Target, an RNA pseudouridine synthase from Desulfobacter: MKEKIKIIEQGQGWICAEKPGGMSVHNDPGKDMISRLQERLGPGSTEILQPVHRLDKETSGLLLMATDRDTLAELSDLFAGGKVTKRYKALVHGHFDPPGKARGTWDSPLTKSAGGRTDPRGPGKQIEALTRYRVLDQSLHYTLLDIELFTGRKHQIRRHAKLAGHPVVGDPRYGSPRALEFLKTQKQFDAMGLHACFLQFRDKDRAVTLELPDLPPEVARLFEEDRA

Starting minibinder, 84 residues: MSDEILDEEGLEKLLDENLAEVFEFMSSYDGDNLEEAIEKYEEMIREMRELLIKRGASKDILQDFDIVSWFLKAEIKLKAIRKQ

Predicted structure:
């Protein structure tokens, strides 16, 4: 049975929906987020349906889409101008020092194109990147982080987490291949622990706050089962 | 034991051989004498980690080893619990 895309909220000229992990935003016709939401809404129900920002295929969470061209332009300007607050929850391997209370900033510059596991910064010219993190909780093997993004470089959280020595749990590019195999076979976990849970912006003169208060079920299960 | 620095392919092979031995230790543990089993396990893990370092293991190789060996330690403890 094909699961329906969950619509979180609608405003004048925009829709916010929850993207499941493992689904592309676009460029996978019939299977991507745009195709699936269009199917739910019905053809011709909106002037357009275009994302105003992106999430990695593996990342779950809030995706904001414009339904008319004026709104697309307005919201795209907000994202480009850094006027949208973006927060994530990230489940990462290992513990920070001091455990349970760590907070800080990851600001290693990153290239425009993706990096690799051995070189997360990537090849070529590096561009400013800024990620703020705060520890929310920890289990026996993992740490749950609150993340705020101030820039939007490709795979930014995943690359910064890897550089910090705490790769995102389930990350197929920057994580441990042996850990991925263990998670899949022994923990029945075939997802990635990165969830876009908070967006805040001004829609004209109104403040709009969009939230997903809960982790995806599979991520929550992995974390709760790892509690002593 | 050679003190030679290994290339990436050799390090991957050594890592996989070490992890296979760790799985064998965990699989052969019968659920009795948990404290002694953990003590032997940690000594084995320490020696394997030191060998990986001597052979030039990268941070990534060591991270692979550390994550999996930490998970397998938990499996040993679980076997003791199930034996009760």
């Amino acid at each position: 049975m094909k699961e329906k895309i969950k619509i979180i909220e609608q405003g004048q000229g925009w829709i916010c929906a929850e993207k499941p992990g493992g689904m592309s935003v676009h460029n996978d016709p019939g299977k991507d987020m745009i195709s699936r939401l269009q199917e739910r809404l019905g053809p011709g129900s909106t002037e357009i349906l275009q994302p105003v920002h992106r999430l990695d295929k593996e990342t779950s969470g809030l995706l904001l889409m414009a339904t008319d061209r004026d709104t697309l332009a307005e919201l795209s300007d907000l994202f480009a101008g850094g006027k949208v607050t973006k927060r994530y929850k990230a489940l990462v391997h290992g513990h920070f020092d001091p455990p349970g209370k760590a907070r800080g900033t990851w600001d290693s510059p990153l290239t425009k194109s993706a990096g690799g596991r051995t070189d997360p910064r990537g090849p070529g010219k590096q561009i400013e990147a800024l990620t703020r993190y705060r520890v929310l909780d920890q289990s026996l093997h993992y740490t749950l982080l609150d993340i705020e993004l101030f820039t939007g470089r490709k795979h930014q959280i995943r690359r910064h987490a890897k550089l910090a020595g705490h790769p995102v749990v389930g990350d197929p590019r920057y994580g441990s291949p042996r850990a991925l195999e263990f998670l899949k076979t022994q923990k029945q976990f075939d997802a990635m622990g990165l969830h876009a849970c908070f967006l805040q912006f001004r829609d004209k003169d109104r403040a709009v706050t969009l939230e997903l208060p809960d982790l995806p079920p599979e991520v929550a299960r992995l974390f709760e089962e790892d509690r002593a | 034991m050679s003190d030679e620095i290994l290339d990436e392919e050799g390090l991957e092979k050594l890592l996989d051989e070490n992890l296979a031995e760790v799985f064998e230790f965990m699989s052969s543990y019968d659920g009795d004498n948990l404290e002694e089993a953990i003590e032997k396990y940690e000594e084995m893990i320490r020696e394997m980690r030191e060998l990986l370092i001597k052979r030039g293991a990268s941070k990534d190789i060591l991270q692979d080893f550390d994550i999996v060996s930490w998970f397998l330690k938990a499996e040993i403890k679980l076997k003791a619990i199930r034996k009760q």

The target site combines positive side chains (Arg117, Lys162, Arg178) with nonpolar and aromatic ones (His93, Leu140, His141, Pro167, Ala179, Phe182). The binder meets it with its first and third helices. All structures and outcomes here are computed, not measured. Each variant replaces binder residues in the working design, the best one so far.

## Variant 1: position 72

Leu72, in helix 3, grazes target Phe182. Does changing leucine 72 to proline weaken binding?

Prediction: No, it strengthens it, and Pro72 is kept. Proline makes no steady target contact, but binder Phe23 and Val68 now meet target Phe182 and Ala179 respectively. Proline may reshape the helix and reseat the binder.

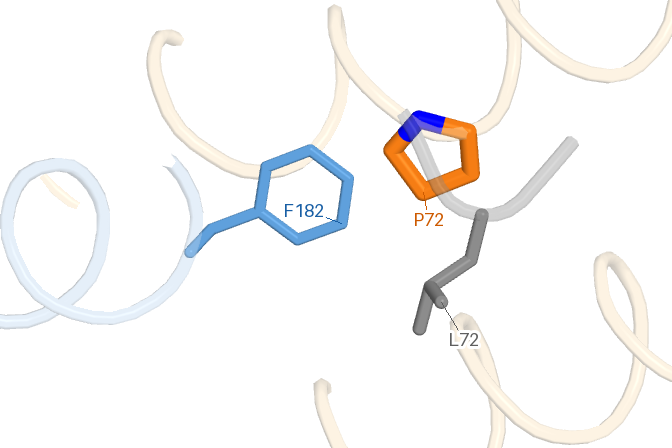
Leucine 72 to proline beside target Phe182, with the old side chain gray, the new one orange and target residues blue. Each close-up shows one of several predicted models, with close polar atoms joined by dashes; the discussion ignores those that don't recur across predictions.

## Variant 2: positions 60, 63, 67

In helix 3, Asp60 and Gln63 both engage target Lys162, while Ile67 lies against target His93, Pro167 and Ser176. Is binding tighter or looser with aspartate 60 to glutamine, glutamine 63 to glutamate and isoleucine 67 to asparagine?

Prediction: Far looser, with no reliable placement of the binder. Lost charge pairing or nonpolar packing could be responsible.

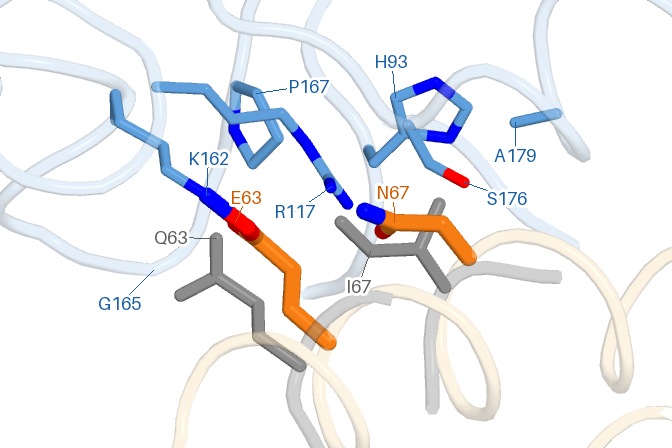
Isoleucine 67 to asparagine and glutamine 63 to glutamate, near target His93, Lys162 and Pro167.

## Variant 3: position 70

Trp70, in helix 3, covers target His93, Gly94 and His141. True or false: tryptophan 70 to glutamate loosens binding.

Prediction: True, so Trp70 stays. Of those partners, Glu70 keeps only His141, suggesting that the broad ring supplies useful packing here.

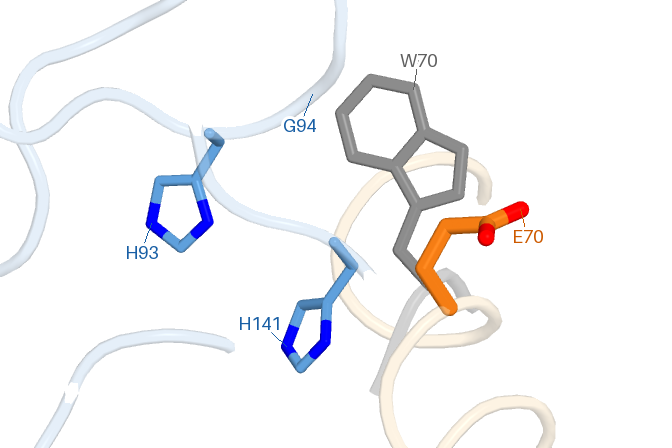
Tryptophan 70 to glutamate, near target His93, Gly94 and His141.

## Variant 4: positions 51, 70, 71

Leu51, in helix 2, has no steady target contact. Trp70 and Phe71 share target His93 and His141, and Phe71 also reaches target Tyr142, Ala179, Phe182 and Leu183. True or false: combining leucine 51 to glutamate, tryptophan 70 to glutamate and phenylalanine 71 to methionine outperforms the working design.

Prediction: True, and all three are kept. Met71 retains the ring's partners except Tyr142, and binder Met26 and Pro72 now touch target Phe182. Flexible methionine may fit better, but its effect is not isolated. Glu70, harmful alone, is tolerated in this company.

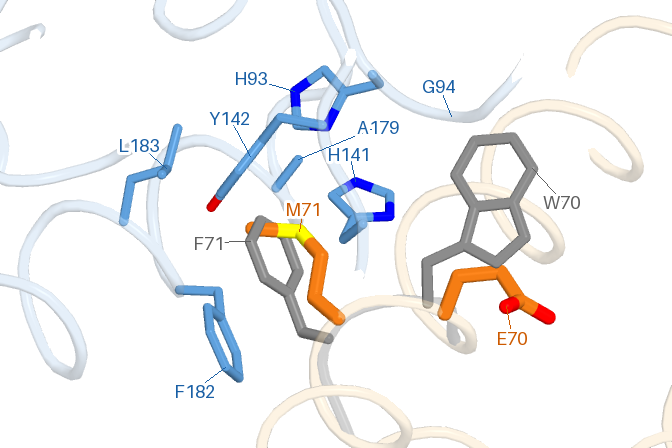
Phenylalanine 71 to methionine and tryptophan 70 to glutamate, near target His93, His141 and Phe182.

## Variant 5: position 26

Met26, in helix 1, rests on target Phe182. Does methionine 26 to glutamate reduce the binder's hold?

Prediction: Yes, greatly, and the binder's placement becomes uncertain. A negative charge probably suits this aromatic surface poorly.

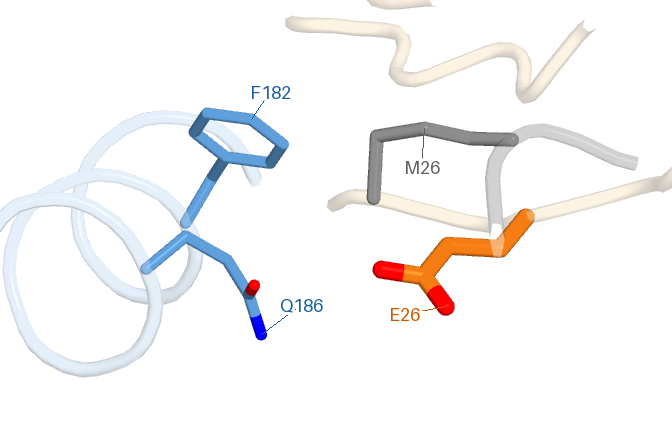
Methionine 26 to glutamate, laid onto the earlier design's pose, near target Phe182 and Gln186.

## Variant 6: position 26 again

Is methionine 26 to alanine, at that same contact with target Phe182, bad news for binding?

Prediction: Yes, very bad. Ala26 has no steady contact, and binder Leu19 leaves target Arg178. Lost packing may contribute, although contacts shift elsewhere too.

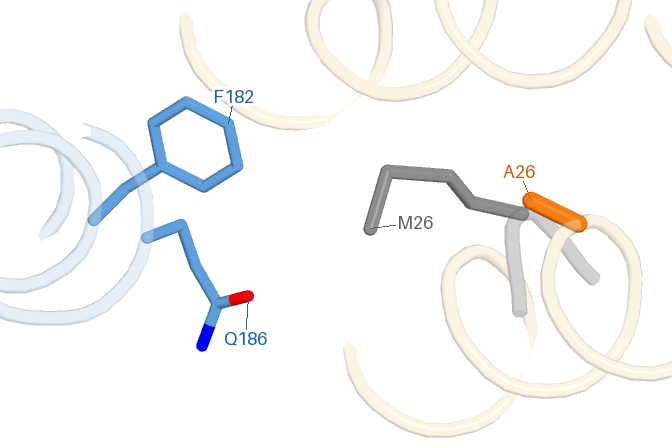
Methionine 26 to alanine, near target Phe182 and Gln186.

## Variant 7: positions 12, 67, 68

Glu12, in helix 1, pairs with target Arg178. Ile67 touches target His93 and Pro167, and Val68 touches target Arg178 and Ala179. Do glutamate 12 to lysine, isoleucine 67 to glycine and valine 68 to aspartate weaken binding?

Prediction: Yes, severely, leaving no dependable bound arrangement. Charge reversal and lost nonpolar surface are both plausible causes.

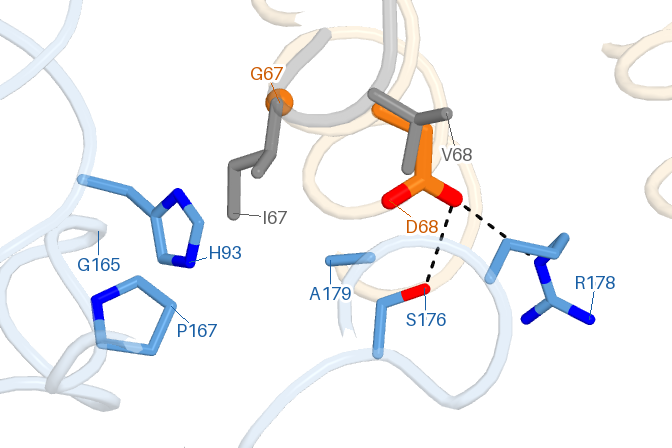
Valine 68 to aspartate and isoleucine 67 to glycine, near target His93, Pro167, Arg178 and Ala179.

## Variant 8: position 16

Asp16, in helix 1, forms a salt bridge with target Arg178. Does aspartate 16 to tyrosine give a tighter or a looser binder?

Prediction: Much looser. Tyr16 finds no steady partner, which suggests that the charge pair matters.

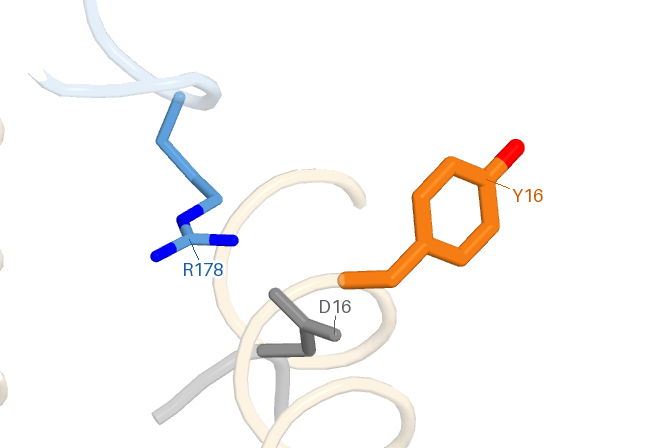
Aspartate 16 to tyrosine, near target Arg178.

## Variant 9: positions 12, 23, 26

Glu12 pairs with target Arg178, while Phe23 and Met26, further along helix 1, touch target Phe182. True or false: glutamate 12 to asparagine, phenylalanine 23 to leucine and methionine 26 to serine together loosen binding.

Prediction: False; binding is roughly equal, and the working design stands. Asn12 hydrogen-bonds to target Arg178, Leu23 keeps the Phe182 contact, and Ser26 loses it. The contacts do not explain why serine is tolerated when alanine is not; the accompanying replacements may compensate.

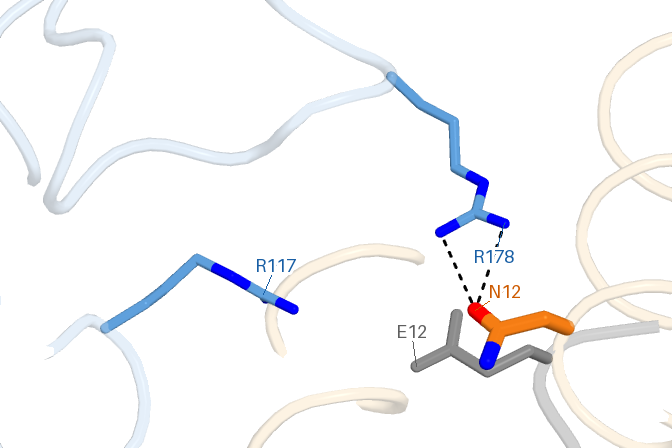
Glutamate 12 to asparagine, near target Arg117 and Arg178.

## Variant 10: position 23

Binder Phe23 leans on target Phe182. True or false: phenylalanine 23 to valine outperforms the working design.

Prediction: True, and Val23 is kept. It preserves the contact, and binder Leu19 gains target Glu181. A smaller nonpolar side chain may let helix 1 settle more snugly.

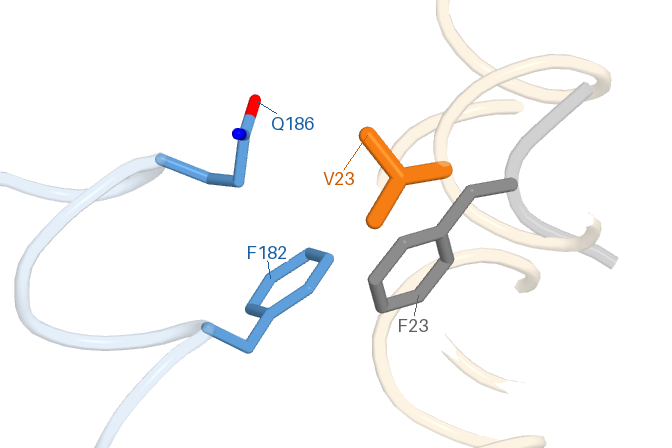
Phenylalanine 23 to valine, near target Phe182 and Gln186.

## Variant 11: positions 22, 23, 81

Val22 has no steady target contact, Val23 touches target Phe182, and Ile81, late in helix 3, touches target Ala228. Do valine 22 to alanine, valine 23 to phenylalanine and isoleucine 81 to lysine reduce the hold?

Prediction: Yes, sharply. Phe23 adds target Arg178 and Ala179, and Lys81 hydrogen-bonds to the Ala228 backbone, but binder Glu12 loses its salt bridges. Helix 1 may shift unfavorably despite the added contacts.

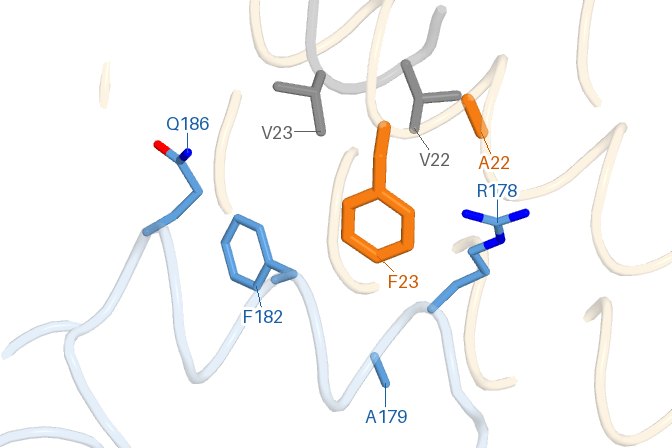
Valine 23 to phenylalanine and valine 22 to alanine, near target Arg178, Ala179 and Phe182.

## Variant 12: positions 23, 71, 82

Val23 and Met71 share target Phe182, while Arg82, in helix 3, hydrogen-bonds to the target backbone at Glu225 and Arg227. Are valine 23 to threonine, methionine 71 to tyrosine and arginine 82 to tyrosine bad news for binding?

Prediction: Yes, very bad. Tyr71 hydrogen-bonds to target Tyr142, but Thr23 and Tyr82 lack steady contacts. Those losses may outweigh the gain.

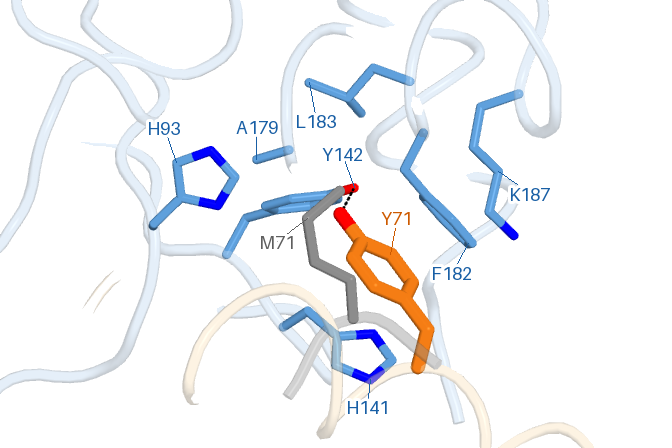
Methionine 71 to tyrosine, near target His141, Tyr142, Phe182 and Lys187.

## Variant 13: position 71

Met71 nestles among target His93, His141, Ala179 and Phe182. Does methionine 71 to arginine weaken binding?

Prediction: Yes, drastically, and no convincing complex emerges. This pocket probably resists burying a charge.

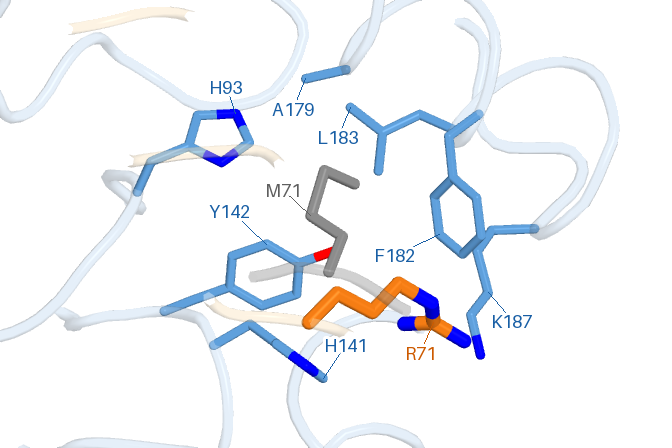
Methionine 71 to arginine, near target His93, His141, Ala179 and Phe182.

## Variant 14: positions 60, 67, 71

Asp60 pairs with target Arg117 and Lys162, Ile67 touches target His93 and Pro167, and Met71 fills its pocket. Is binding tighter or looser with aspartate 60 to valine, isoleucine 67 to leucine and methionine 71 to tyrosine?

Prediction: Far looser, with the binder's position unresolved. Tyr71 again accompanies a large loss, perhaps through crowding, but is never tested alone.

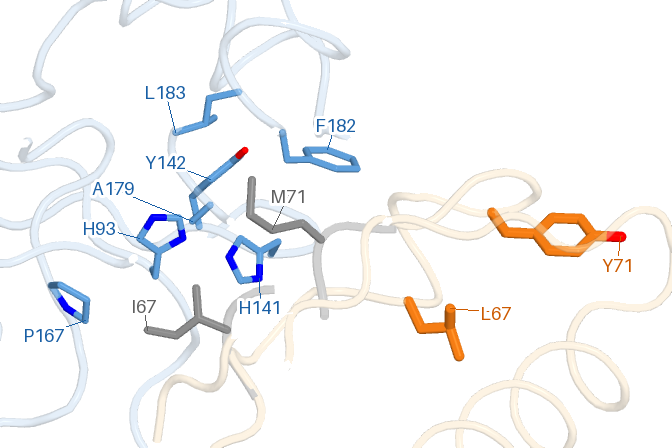
Methionine 71 to tyrosine and isoleucine 67 to leucine, laid onto the earlier design's pose, near target His93, Pro167 and Phe182.

## Variant 15: position 60

Asp60 bridges target Arg117 and Lys162 and touches target Thr118. True or false: aspartate 60 to glutamine loosens binding.

Prediction: False; binding is about equal, and Asp60 stays. Gln60 keeps only Thr118, while binder Asp64 trades target Arg178 for Lys162, possibly compensating. Variant 2's loss therefore more likely involves position 63 or 67.

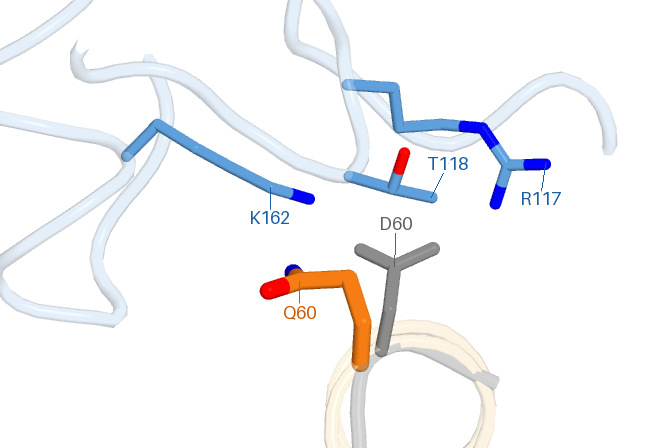
Aspartate 60 to glutamine, near target Arg117, Thr118 and Lys162.

## Variant 16: positions 26, 68, 71

Met26 and Met71 both meet target Phe182, and Val68 meets target Arg178 and Ala179. True or false: combining methionine 26 to tyrosine, valine 68 to phenylalanine and methionine 71 to lysine outperforms the working design.

Prediction: False; it falls far short, without a trustworthy bound structure. Added bulk, a buried charge or both may be responsible.

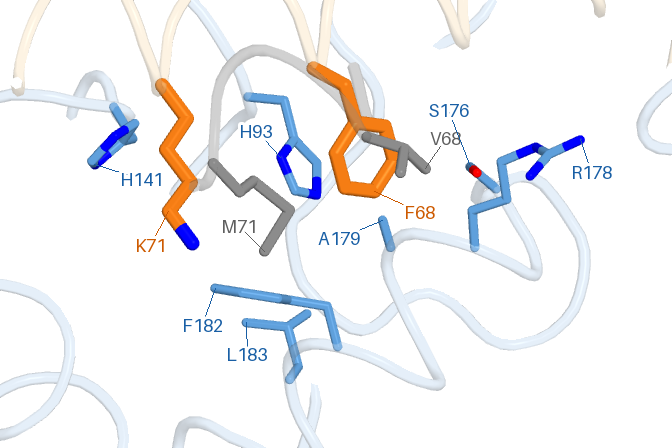
Methionine 71 to lysine and valine 68 to phenylalanine, near target His93, Arg178, Ala179 and Phe182.

## What the predictions favor

The best design is variant 10, carrying Val23, Glu51, Glu70, Met71 and Pro72. It has a confidently modelled interface and is predicted to bind far better than the start.

Its sequence: MSDEILDEEGLEKLLDENLAEVVEFMSSYDGDNLEEAIEKYEEMIREMREELIKRGASKDILQDFDIVSEMPKAEIKLKAIRKQ

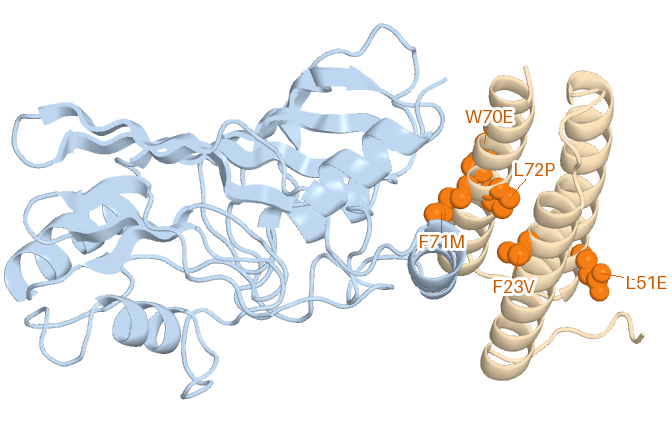
The final complex, with the target pale blue, the binder pale orange and side chains that differ from the start as orange spheres.

The predictions favor acidic binder residues facing target Arg178 and Arg117. Asp16 has the clearest support, with Glu12 and Asp64 alongside, while position 60 tolerates neutral glutamine. At the far end, binder Arg82 reaches the target backbone.

They also favor moderately sized nonpolar side chains: binder Val23, Met26 and Met71 around target Phe182, Ile67 against target His93 and Pro167, and Val68 against target Ala179. They argue against charge at 71, glutamate or a lone alanine replacement at 26, and tyrosine at 16. Tyrosine at 71 and polar or bulkier replacements at 67 and 68 also look risky, though that evidence comes only from combined replacements.